# Notebook: a nanobody against 6,7-dimethyl-8-ribityllumazine synthase

Target, 6,7-dimethyl-8-ribityllumazine synthase: MVQNETSRPRPYPLRASEGVRIAIVAARWHEELTGAMVASARDELLAAGVEAENLHVVWAPGSFELPILAARAAAEVDAVLAFGVVIQGETQHDHWVAHGAVTGLMLASLQHETPIHLGVLTCKTIEQARARALPHAKGGEQDKGREVARAALETLAALDAMDDWD

Starting nanobody: QVQLVESGGGLVRTGGSLRLSCAASGSIINIFQNKWYRQAPGLQREWIATIYNDGHTAYASSVEGRFTGSRENEETVYLYLNNLEPEDTAVYYCEVWDLRTNRDYWGQGTQVTVSS

A model of the two together, with the target as the first chain:
Amino acid sequence: MVQNETSRPRPYPLRASEGVRIAIVAARWHEELTGAMVASARDELLAAGVEAENLHVVWAPGSFELPILAARAAAEVDAVLAFGVVIQGETQHDHWVAHGAVTGLMLASLQHETPIHLGVLTCKTIEQARARALPHAKGGEQDKGREVARAALETLAALDAMDDWD
Amino acid sequence: QVQLVESGGGLVRTGGSLRLSCAASGSIINIFQNKWYRQAPGLQREWIATIYNDGHTAYASSVEGRFTGSRENEETVYLYLNNLEPEDTAVYYCEVWDLRTNRDYWGQGTQVTVSS
Repeated sequence: MVQNETSRPRPYPLRASEGVRIAIVAARWHEELTGAMVASARDELLAAGVEAENLHVVWAPGSFELPILAARAAAEVDAVLAFGVVIQGETQHDHWVAHGAVTGLMLASLQHETPIHLGVLTCKTIEQARARALPHAKGGEQDKGREVARAALETLAALDAMDDWD
Repeated sequence: QVQLVESGGGLVRTGGSLRLSCAASGSIINIFQNKWYRQAPGLQREWIATIYNDGHTAYASSVEGRFTGSRENEETVYLYLNNLEPEDTAVYYCEVWDLRTNRDYWGQGTQVTVSS
């Protein structure tokens, strides 16, 4: 119930460690939406202290190509953010493009022991995707790019804390 | 290659207003948003406004309600500074980020000085 719940602070501050390197891989399919997510993610990462020269952006045609780019990037950086949009019913392939992208990104992340954060939206309509992808200033409801960037910062901090277990 | 030129800074009294402009040249870039920052002596650079390619705007809480951004066209944006206070004294910078190339462009800055 709302009356007994309290807002809890995040377990880790939204700050990047010095020298952290991050790659964003993004699909050009629905570029208005993926571009907005990339821009919001970049803004959040820069505000958290990531240096611009340590933040890389790579573009793929569609979500199916995200895993190979993310895998290549995972070998070079500390975290990867992957952005794509799949609208159900645009093609006969939508379901297994989304499945292939999600599975491939997860496998690449574990193989490289590098966090790859999932920002591949699967939506029934373009309007649902806009609501999730766009920042509030542009009429969005979720600002997904910012959320994914925050998840990346928290995960990196958790991994750093785990390095102290010895 | 994009070059940014800020203008419109100057000396103004408390309560006064200024209009800053940022003009970009080099018409081949993908500009999703223009940003305004400011930096007072001895302080870190502070984001103050974003003007999106479709004209939507966002503001830092420190200036919301007093500053208004607008887009004239693909090359030029304005920042209207109203109800200025001495703590608004800073160098104001325009920034453009090219989404496709991940290149960041900054102007040289324009000085705003607010006197009592």

The structures and binding outcomes below were all estimated by computation, and none has been measured. Residues are numbered sequentially along each chain, not by an antibody numbering scheme.

## 1. Y52F + D54I

Both swaps fell in CDR2 of the starting nanobody, which was the first working design. Y52 packed against the target's K138, a loop residue, and D54 formed a salt bridge with the same lysine. Y52F removed only a hydroxyl and kept the ring, while D54I replaced an acid with a greasy, uncharged side chain.

The variant was predicted to bind far more weakly, and the working design stayed as it was. No placement of the altered binder on the target could be modelled with confidence, so there were no new contacts to read. A likely contributor is the lost negative charge opposite K138, though the two swaps were not separated.

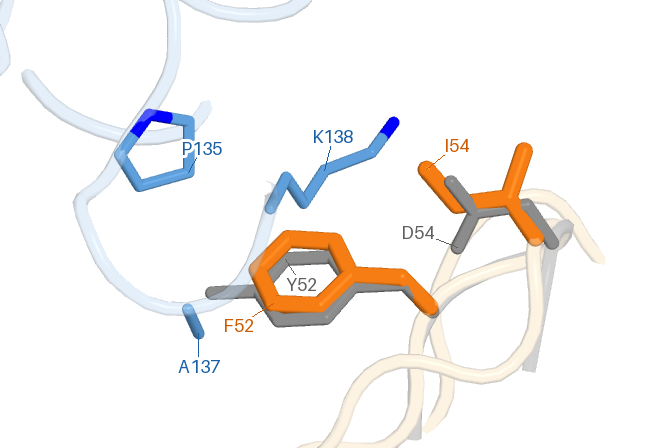
Y52F and D54I, with the variant laid onto the earlier design's pose; old side chains are gray, new ones orange, and the target's P135, A137 and K138 blue. These views use one predicted model apiece and draw its polar contacts as dashes; the discussion ignores those that don't recur across predictions.

## 2. H56A + R100W

H56, in CDR2, packed on the target's A137 and K138. R100, in CDR3, made a salt bridge with E31 on a target helix. H56A cut the first side chain down to a methyl group, and R100W exchanged a charged chain for a large aromatic one.

The pair brought a predicted gain, and both swaps were carried forward. A56 kept only slight contact with A137 and K138. W100 gave up the salt bridge but lay against R28, E31 and W59, a wider set of target neighbors. The broad aromatic surface next to W59 probably helped, although this variant cannot say how much H56A contributed.

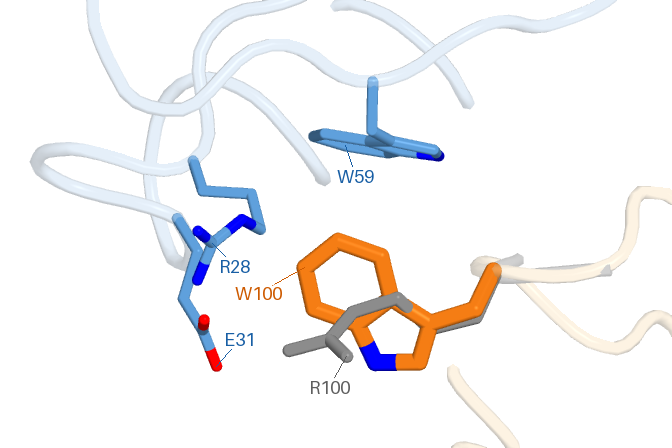
R100W, drawn with the target's R28, E31 and W59.

## 3. E95D + D104T

Two acids of CDR3 changed here, both near the target's helix residue R42. In the working design E95 made only marginal contact with that arginine, while D104 held it in a salt bridge. E95D kept the negative charge on a shorter side chain; D104T replaced the charge with a small polar group.

The predicted effect was strongly negative, so neither swap was kept. The binder's modelled pose shifted, and neither D95 nor T104 retained a steady target contact. The hydrogen bond from the backbone of L99 to the target's W59 disappeared too. Losing the acid at 104 plausibly weakened the hold on R42, but the shift involved the whole interface, so the blame cannot be divided.

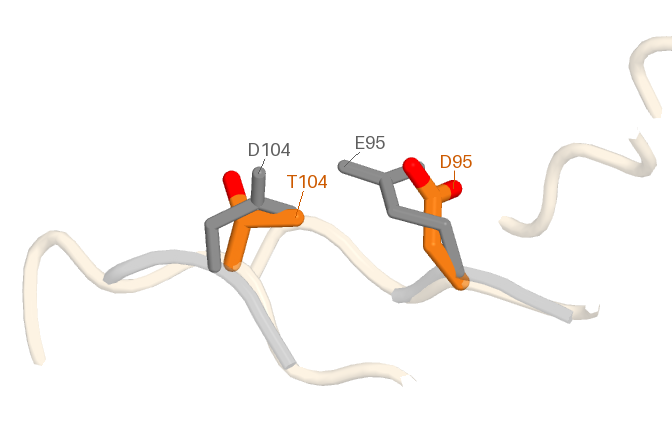
D104T and E95D, with the old binder laid onto the new pose; no target residue is close enough to be drawn.

## 4. A56K + E95Y

The alanine introduced at position 56 was now swapped for lysine, and E95 for tyrosine. Before the change, A56 made slight contact with the target's A137 and K138, and E95 was just within reach of R42.

Predicted binding was far weaker, and A56 and E95 remained in the working design. The model gave no trustworthy pose for the variant. One plausible reason is charge: K56 would bring a positive group toward the positive K138, while E95Y removed a negative one from the neighborhood of R42.

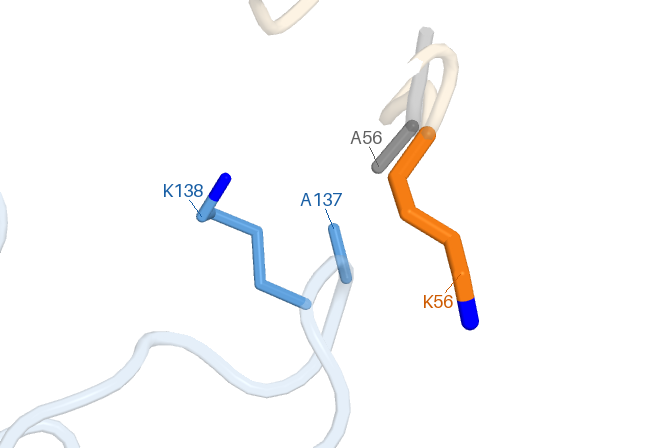
A56K, with the variant laid onto the earlier design's pose, beside the target's A137 and K138.

## 5. K35V + D54V

This variant removed a charge from each of two loops. K35, in CDR1, paired with the target's D43 in a salt bridge, although it also sat near the like-charged R42. D54, in CDR2, was bridged to K138. Both became valine, which is uncharged and nonpolar.

The swaps were predicted to impair binding severely, and the working design did not change. Again, the binder could not be placed with confidence. Valine can replace neither salt bridge, which offers a reasonable explanation for the pair but no way to rank the two losses.

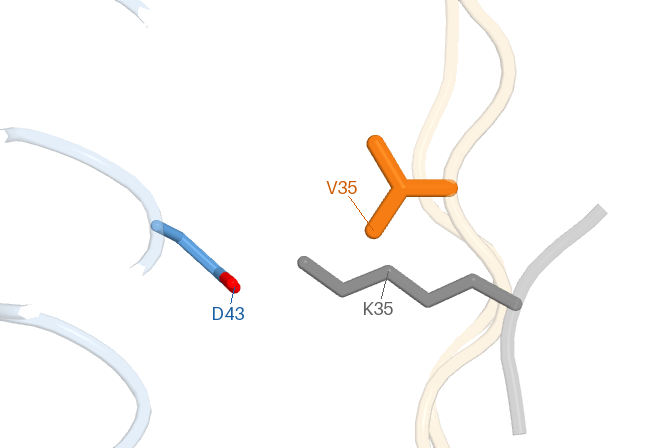
K35V, shown with the target's D43.

## 6. Y52T + T57N

Both positions lie in CDR2. Y52 packed on the target's P135 and K138, and T57 only grazed A137. Y52T removed the aromatic ring, whereas T57N exchanged one modest polar side chain for another.

A large predicted loss followed, and both original residues stayed. T52 still reached K138 but no longer touched P135, and N57 had no steady contact. Elsewhere, F32 lost its packing on A36, and K35 moved away from R42. The smaller surface of threonine probably accounts for part of the loss, since it cannot cover the loop as a tyrosine ring does.

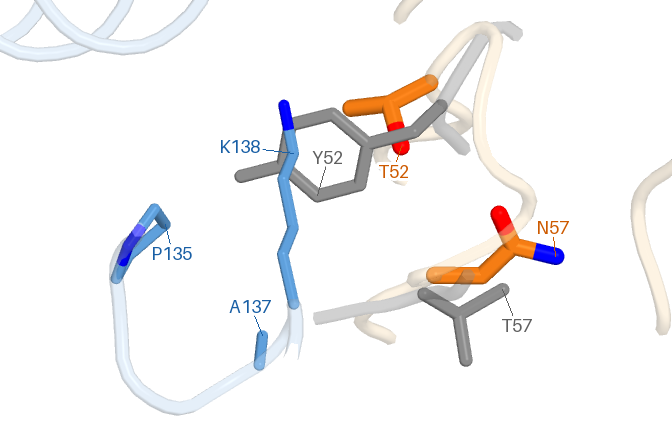
Y52T and T57N, with the target's P135, A137 and K138.

## 7. A56F + N102L

A56 was still a small residue with slight contact to the target's A137 and K138. N102, in CDR3, did more: its side chain hydrogen-bonded to the backbone of L55 and packed on V57, both on a target strand. The swaps put a bulky phenylalanine at 56 and a nonpolar leucine at 102.

Predicted binding dropped sharply, leaving the working design unchanged. No reliable pose emerged. Leucine's side chain cannot make the hydrogen bond that N102 made, a likely cost, but the added bulk at 56 may have mattered as well.

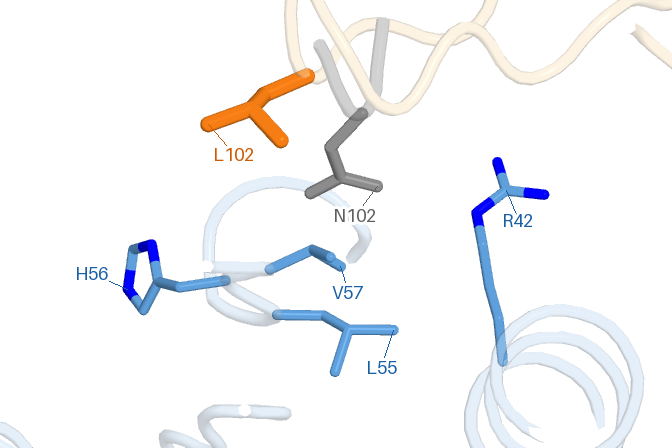
N102L, with the variant laid onto the earlier design's pose, near the target's R42, L55, H56 and V57.

## 8. W100P + D104G

The tryptophan gained at position 100 packed on the target's R28, E31 and W59, while D104 held R42 through a salt bridge. In this variant W100 became proline and D104 became glycine, so CDR3 lost a large ring and an acid together.

The outcome was a large predicted loss, and W100 and D104 were retained. The modelling found no dependable pose. The lost aromatic surface and the lost charge are both credible causes. Proline and glycine can also alter how a loop folds, so the side chains may not be the whole story.

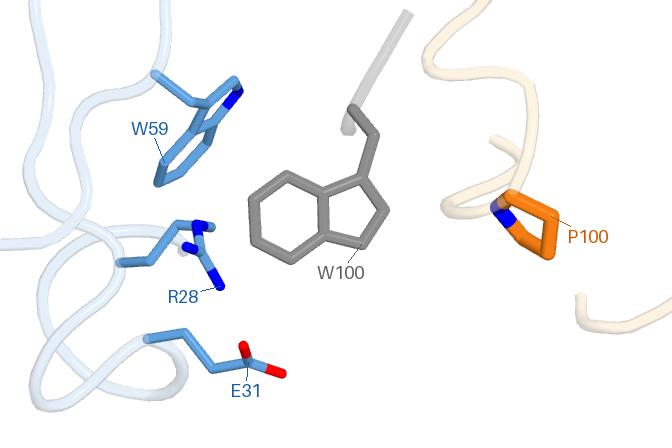
W100P, with the variant laid onto the earlier design's pose, alongside the target's R28, E31 and W59.

## 9. N53D + W97D

Here two residues became aspartates. N53, in CDR2, made only slight contact with the target's K138. W97, in CDR3, packed across V38, A39 and R42 on a target helix.

The variant was predicted to be far worse, and neither swap was adopted. This was despite new ionic contacts: D53 formed a salt bridge with K138, and D97 formed one with R42, though D97 also came close to the like-charged D43. L99 gained packing on A39 and N102 a hydrogen bond to R42, but F32 lost G35, L99 lost W59, and K35 was no longer near R42. The new salt bridges evidently did not compensate, perhaps because a small acid cannot cover V38 and A39 as tryptophan does.

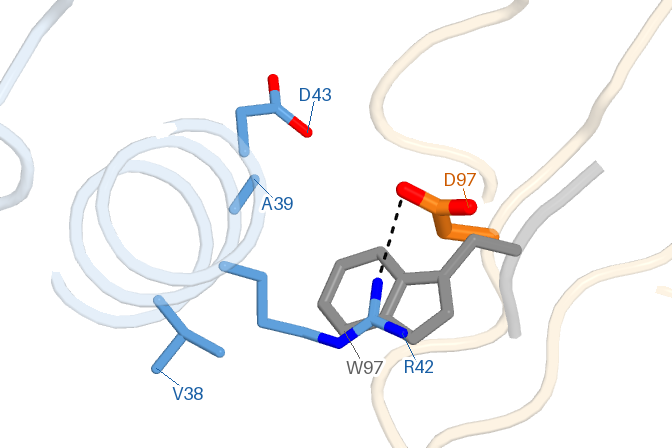
W97D, with the target's V38, A39, R42 and D43.

## 10. I28T + F32Y

Both swaps were in CDR1. I28 had no steady contact with the target. F32 packed on G35, A36 and A39, a stretch of helix with small side chains. I28T made the first position polar, and F32Y added a hydroxyl to the second while keeping its ring.

The predicted effect was positive, and both swaps entered the working design. T28 still touched nothing steadily. Y32 kept its packing on A36 and A39, lost G35 and gained K138. That added contact may explain the improvement, but a contribution from I28T through the binder itself cannot be excluded.

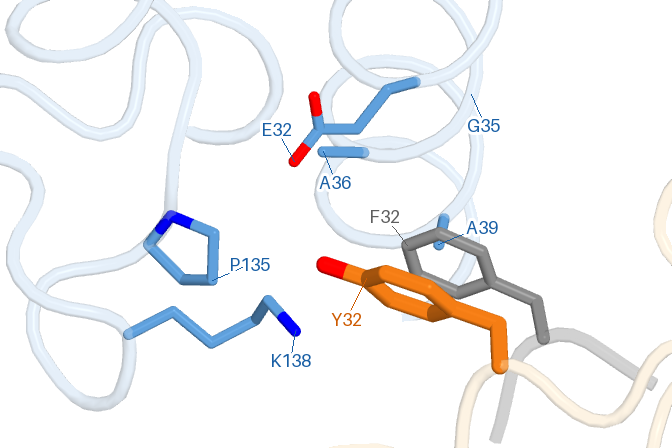
F32Y, among the target's E32, G35, A36, A39, P135 and K138.

## 11. K35Y + L99S

K35 formed a salt bridge with the target's D43 and sat near R42. L99, in CDR3, packed on G35, V38 and W59. The swaps replaced the lysine with an aromatic residue and the leucine with a small polar one.

Predicted binding was much weaker, so K35 and L99 stayed. Y35 did engage D43, by a hydrogen bond and by packing. S99 had a backbone hydrogen bond to W59 but none of the leucine's packing. The lost nonpolar surface at 99 is a likely part of the problem, as is the missing positive charge opposite D43.

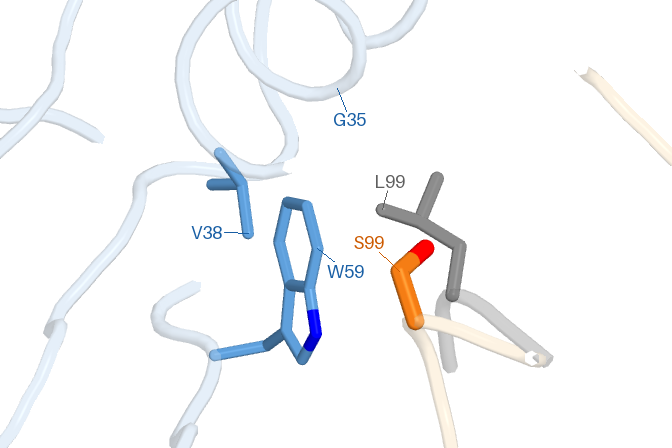
L99S, next to the target's G35, V38 and W59.

## 12. N53Q + Y59L

In the current working design, N53 hydrogen-bonded to the target's K138. Y59, also in CDR2, had no steady target contact. N53Q lengthened the first side chain while keeping its amide, and Y59L replaced an aromatic residue with an aliphatic one.

The result was a plain predicted loss, smaller than the severe ones before it, and neither swap was kept. Q53 no longer held K138, and L59 touched nothing steadily. Y32 gained a hydrogen bond to the backbone of A36 but lost its packing on K138. Weaker engagement of that lysine fits the result, though Y59L could have acted indirectly.

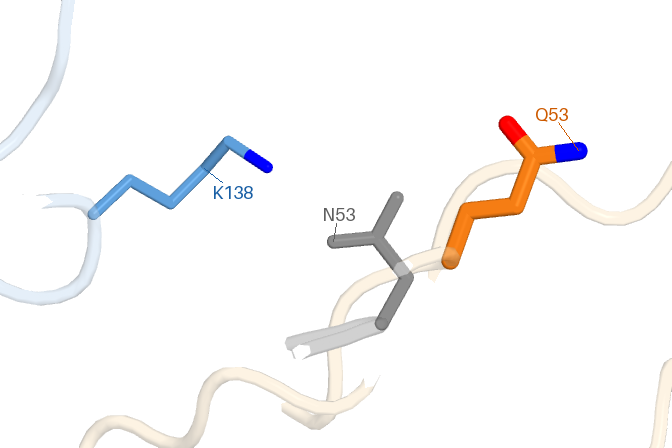
N53Q, facing the target's K138.

## 13. N34M + A58E

N34, in CDR1, had no steady target contact, and A58, in CDR2, only brushed A137. N34M introduced a longer nonpolar side chain, while A58E placed a negative charge at the edge of the interface.

The pair was predicted to improve binding, and both swaps were carried forward. M34 remained out of contact. E58 still brushed A137 and now came within reach of R146 on a target helix. Opposite charges at E58 and R146 could help, but the contact was slight, and the contacts do not explain what N34M contributed.

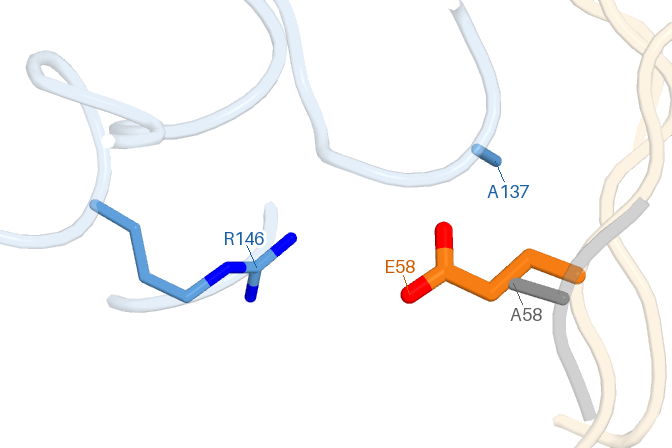
A58E, with the target's A137 and R146.

## 14. Y52F + E58D

Y52 now packed on the target's P135, A137 and K138, while E58 made light contact with A137 and R146. Y52F took away the hydroxyl, as in the first variant, and E58D kept the acid but shortened it.

Predicted binding was essentially unchanged, and the working design kept Y52 and E58. F52 packed on the same three residues as the tyrosine had. D58 still grazed A137 but no longer reached R146, and W97 gained packing on V57. The ring probably does most of the work at position 52, since those contacts survived without the hydroxyl.

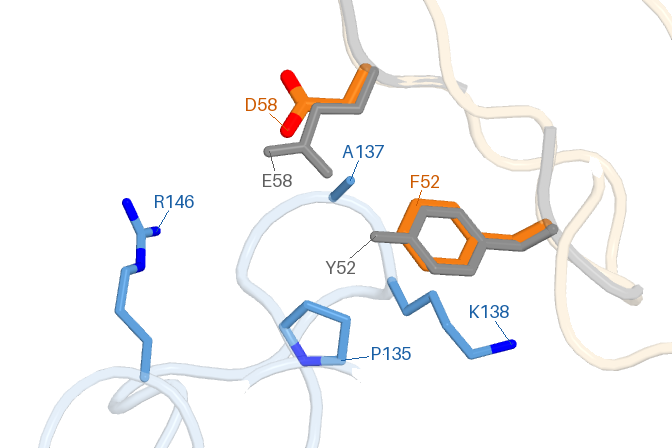
Y52F and E58D, with the target's P135, A137, K138 and R146.

## 15. Q33G + D54E

Q33, in CDR1, hydrogen-bonded to the target's D43. D54 both packed on K138 and formed a salt bridge with it. Q33G removed a side chain altogether; D54E kept the charge on a longer one.

This variant showed a plain predicted loss, and both swaps were dropped. G33 had no steady contact. E54 preserved the salt bridge but not the packing. Around them, Y32 lost K138, Y52 lost P135, and N53 lost its hydrogen bond to K138. Glycine has no side chain to replace Q33's hydrogen bond, a probable cost, while the effect of the longer acid remains unresolved.

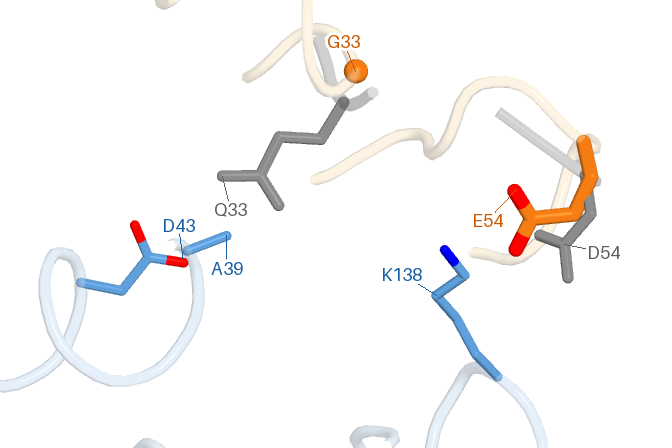
D54E and Q33G, near the target's A39, D43 and K138.

## 16. Y32K + W97T

Two aromatic residues were replaced. Y32 packed on the target's A36, A39 and K138, and W97 covered V38, A39 and R42. Y32K introduced a positive charge, and W97T a much smaller polar side chain.

A severe predicted loss resulted, and the working design kept both rings. The variant had no pose that could be trusted. Losing aromatic surface at two places along the same helix is a sensible explanation, and K32 might also be repelled by K138.

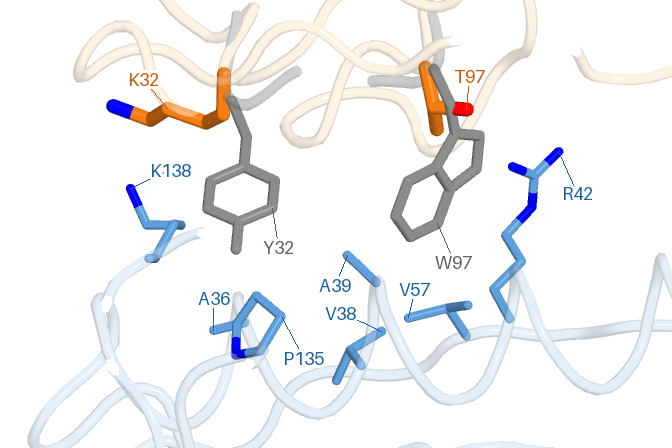
Y32K and W97T, with the variant laid onto the earlier design's pose, around the target's A36, V38, A39, R42, V57, P135 and K138.

## 17. T28I + W100Y

T28 had no steady target contact, so T28I restored the original residue at a position away from the interface. W100 packed on the target's R28, E31 and W59, and W100Y replaced it with a smaller aromatic residue bearing a hydroxyl.

The predicted change was negligible, and the working design retained T28 and W100. I28 made no steady contact either. Y100 still packed on W59 and gained a hydrogen bond to E31, but it lost R28; K35 also moved away from R42. The new polar contact may have offset the smaller ring.

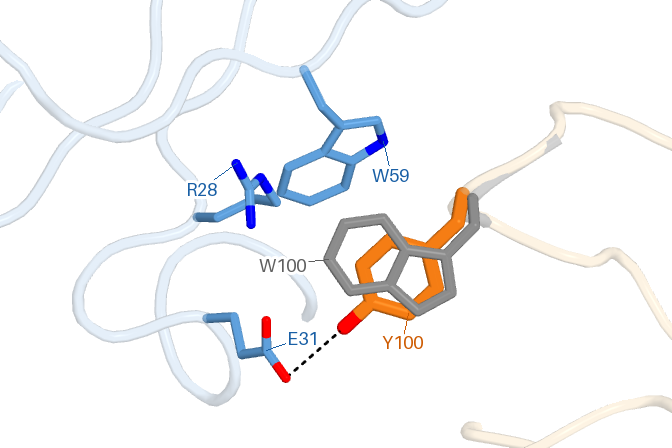
W100Y, with the target's R28, E31 and W59.

## The final design

The best design overall carried H56A, R100W, I28T, F32Y, N34M and A58E, and its predicted binding was far stronger than that of the starting nanobody.

Final nanobody: QVQLVESGGGLVRTGGSLRLSCAASGSTINIYQMKWYRQAPGLQREWIATIYNDGATEYASSVEGRFTGSRENEETVYLYLNNLEPEDTAVYYCEVWDLWTNRDYWGQGTQVTVSS

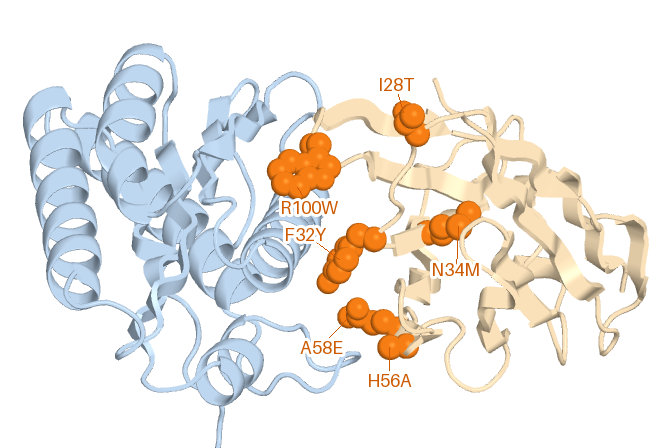
The whole final complex, with the target pale blue, the binder pale orange, and the side chains that differ from the start as orange spheres.

## What this target wants from a binder

Every variant joined two swaps, so these lessons are what the predictions favor, not proven effects of single residues.

The target's helix around G35 to D43 favors broad nonpolar and aromatic cover. Binder residues Y32, W97 and L99 supply it, and variants that put small polar or charged groups there fared badly. Position 100 favors an aromatic beside the target's W59: tryptophan and tyrosine were predicted to perform about equally.

Charges should match. Acids at 95 and 104 suit R42, K35 suits D43, and D54 suits K138. Every variant that removed one of these charges was predicted to be much worse, always alongside another swap. Keeping the charge was not always enough, as the variants with E95D and D54E showed.

In CDR2, an aromatic ring at 52 suits the loop containing P135, A137 and K138, with the hydroxyl apparently optional. N53 can add a hydrogen bond to K138, and a small residue at 56 looks safer than lysine or phenylalanine. An acid at 58 is compatible with nearby R146, but its benefit is uncertain. N102 and Q33 are worth keeping for their polar contacts with L55's backbone and D43.

The main things to avoid are trading aromatic cover for a lone new salt bridge, placing positive charge near K138, and stripping the acids that face R42.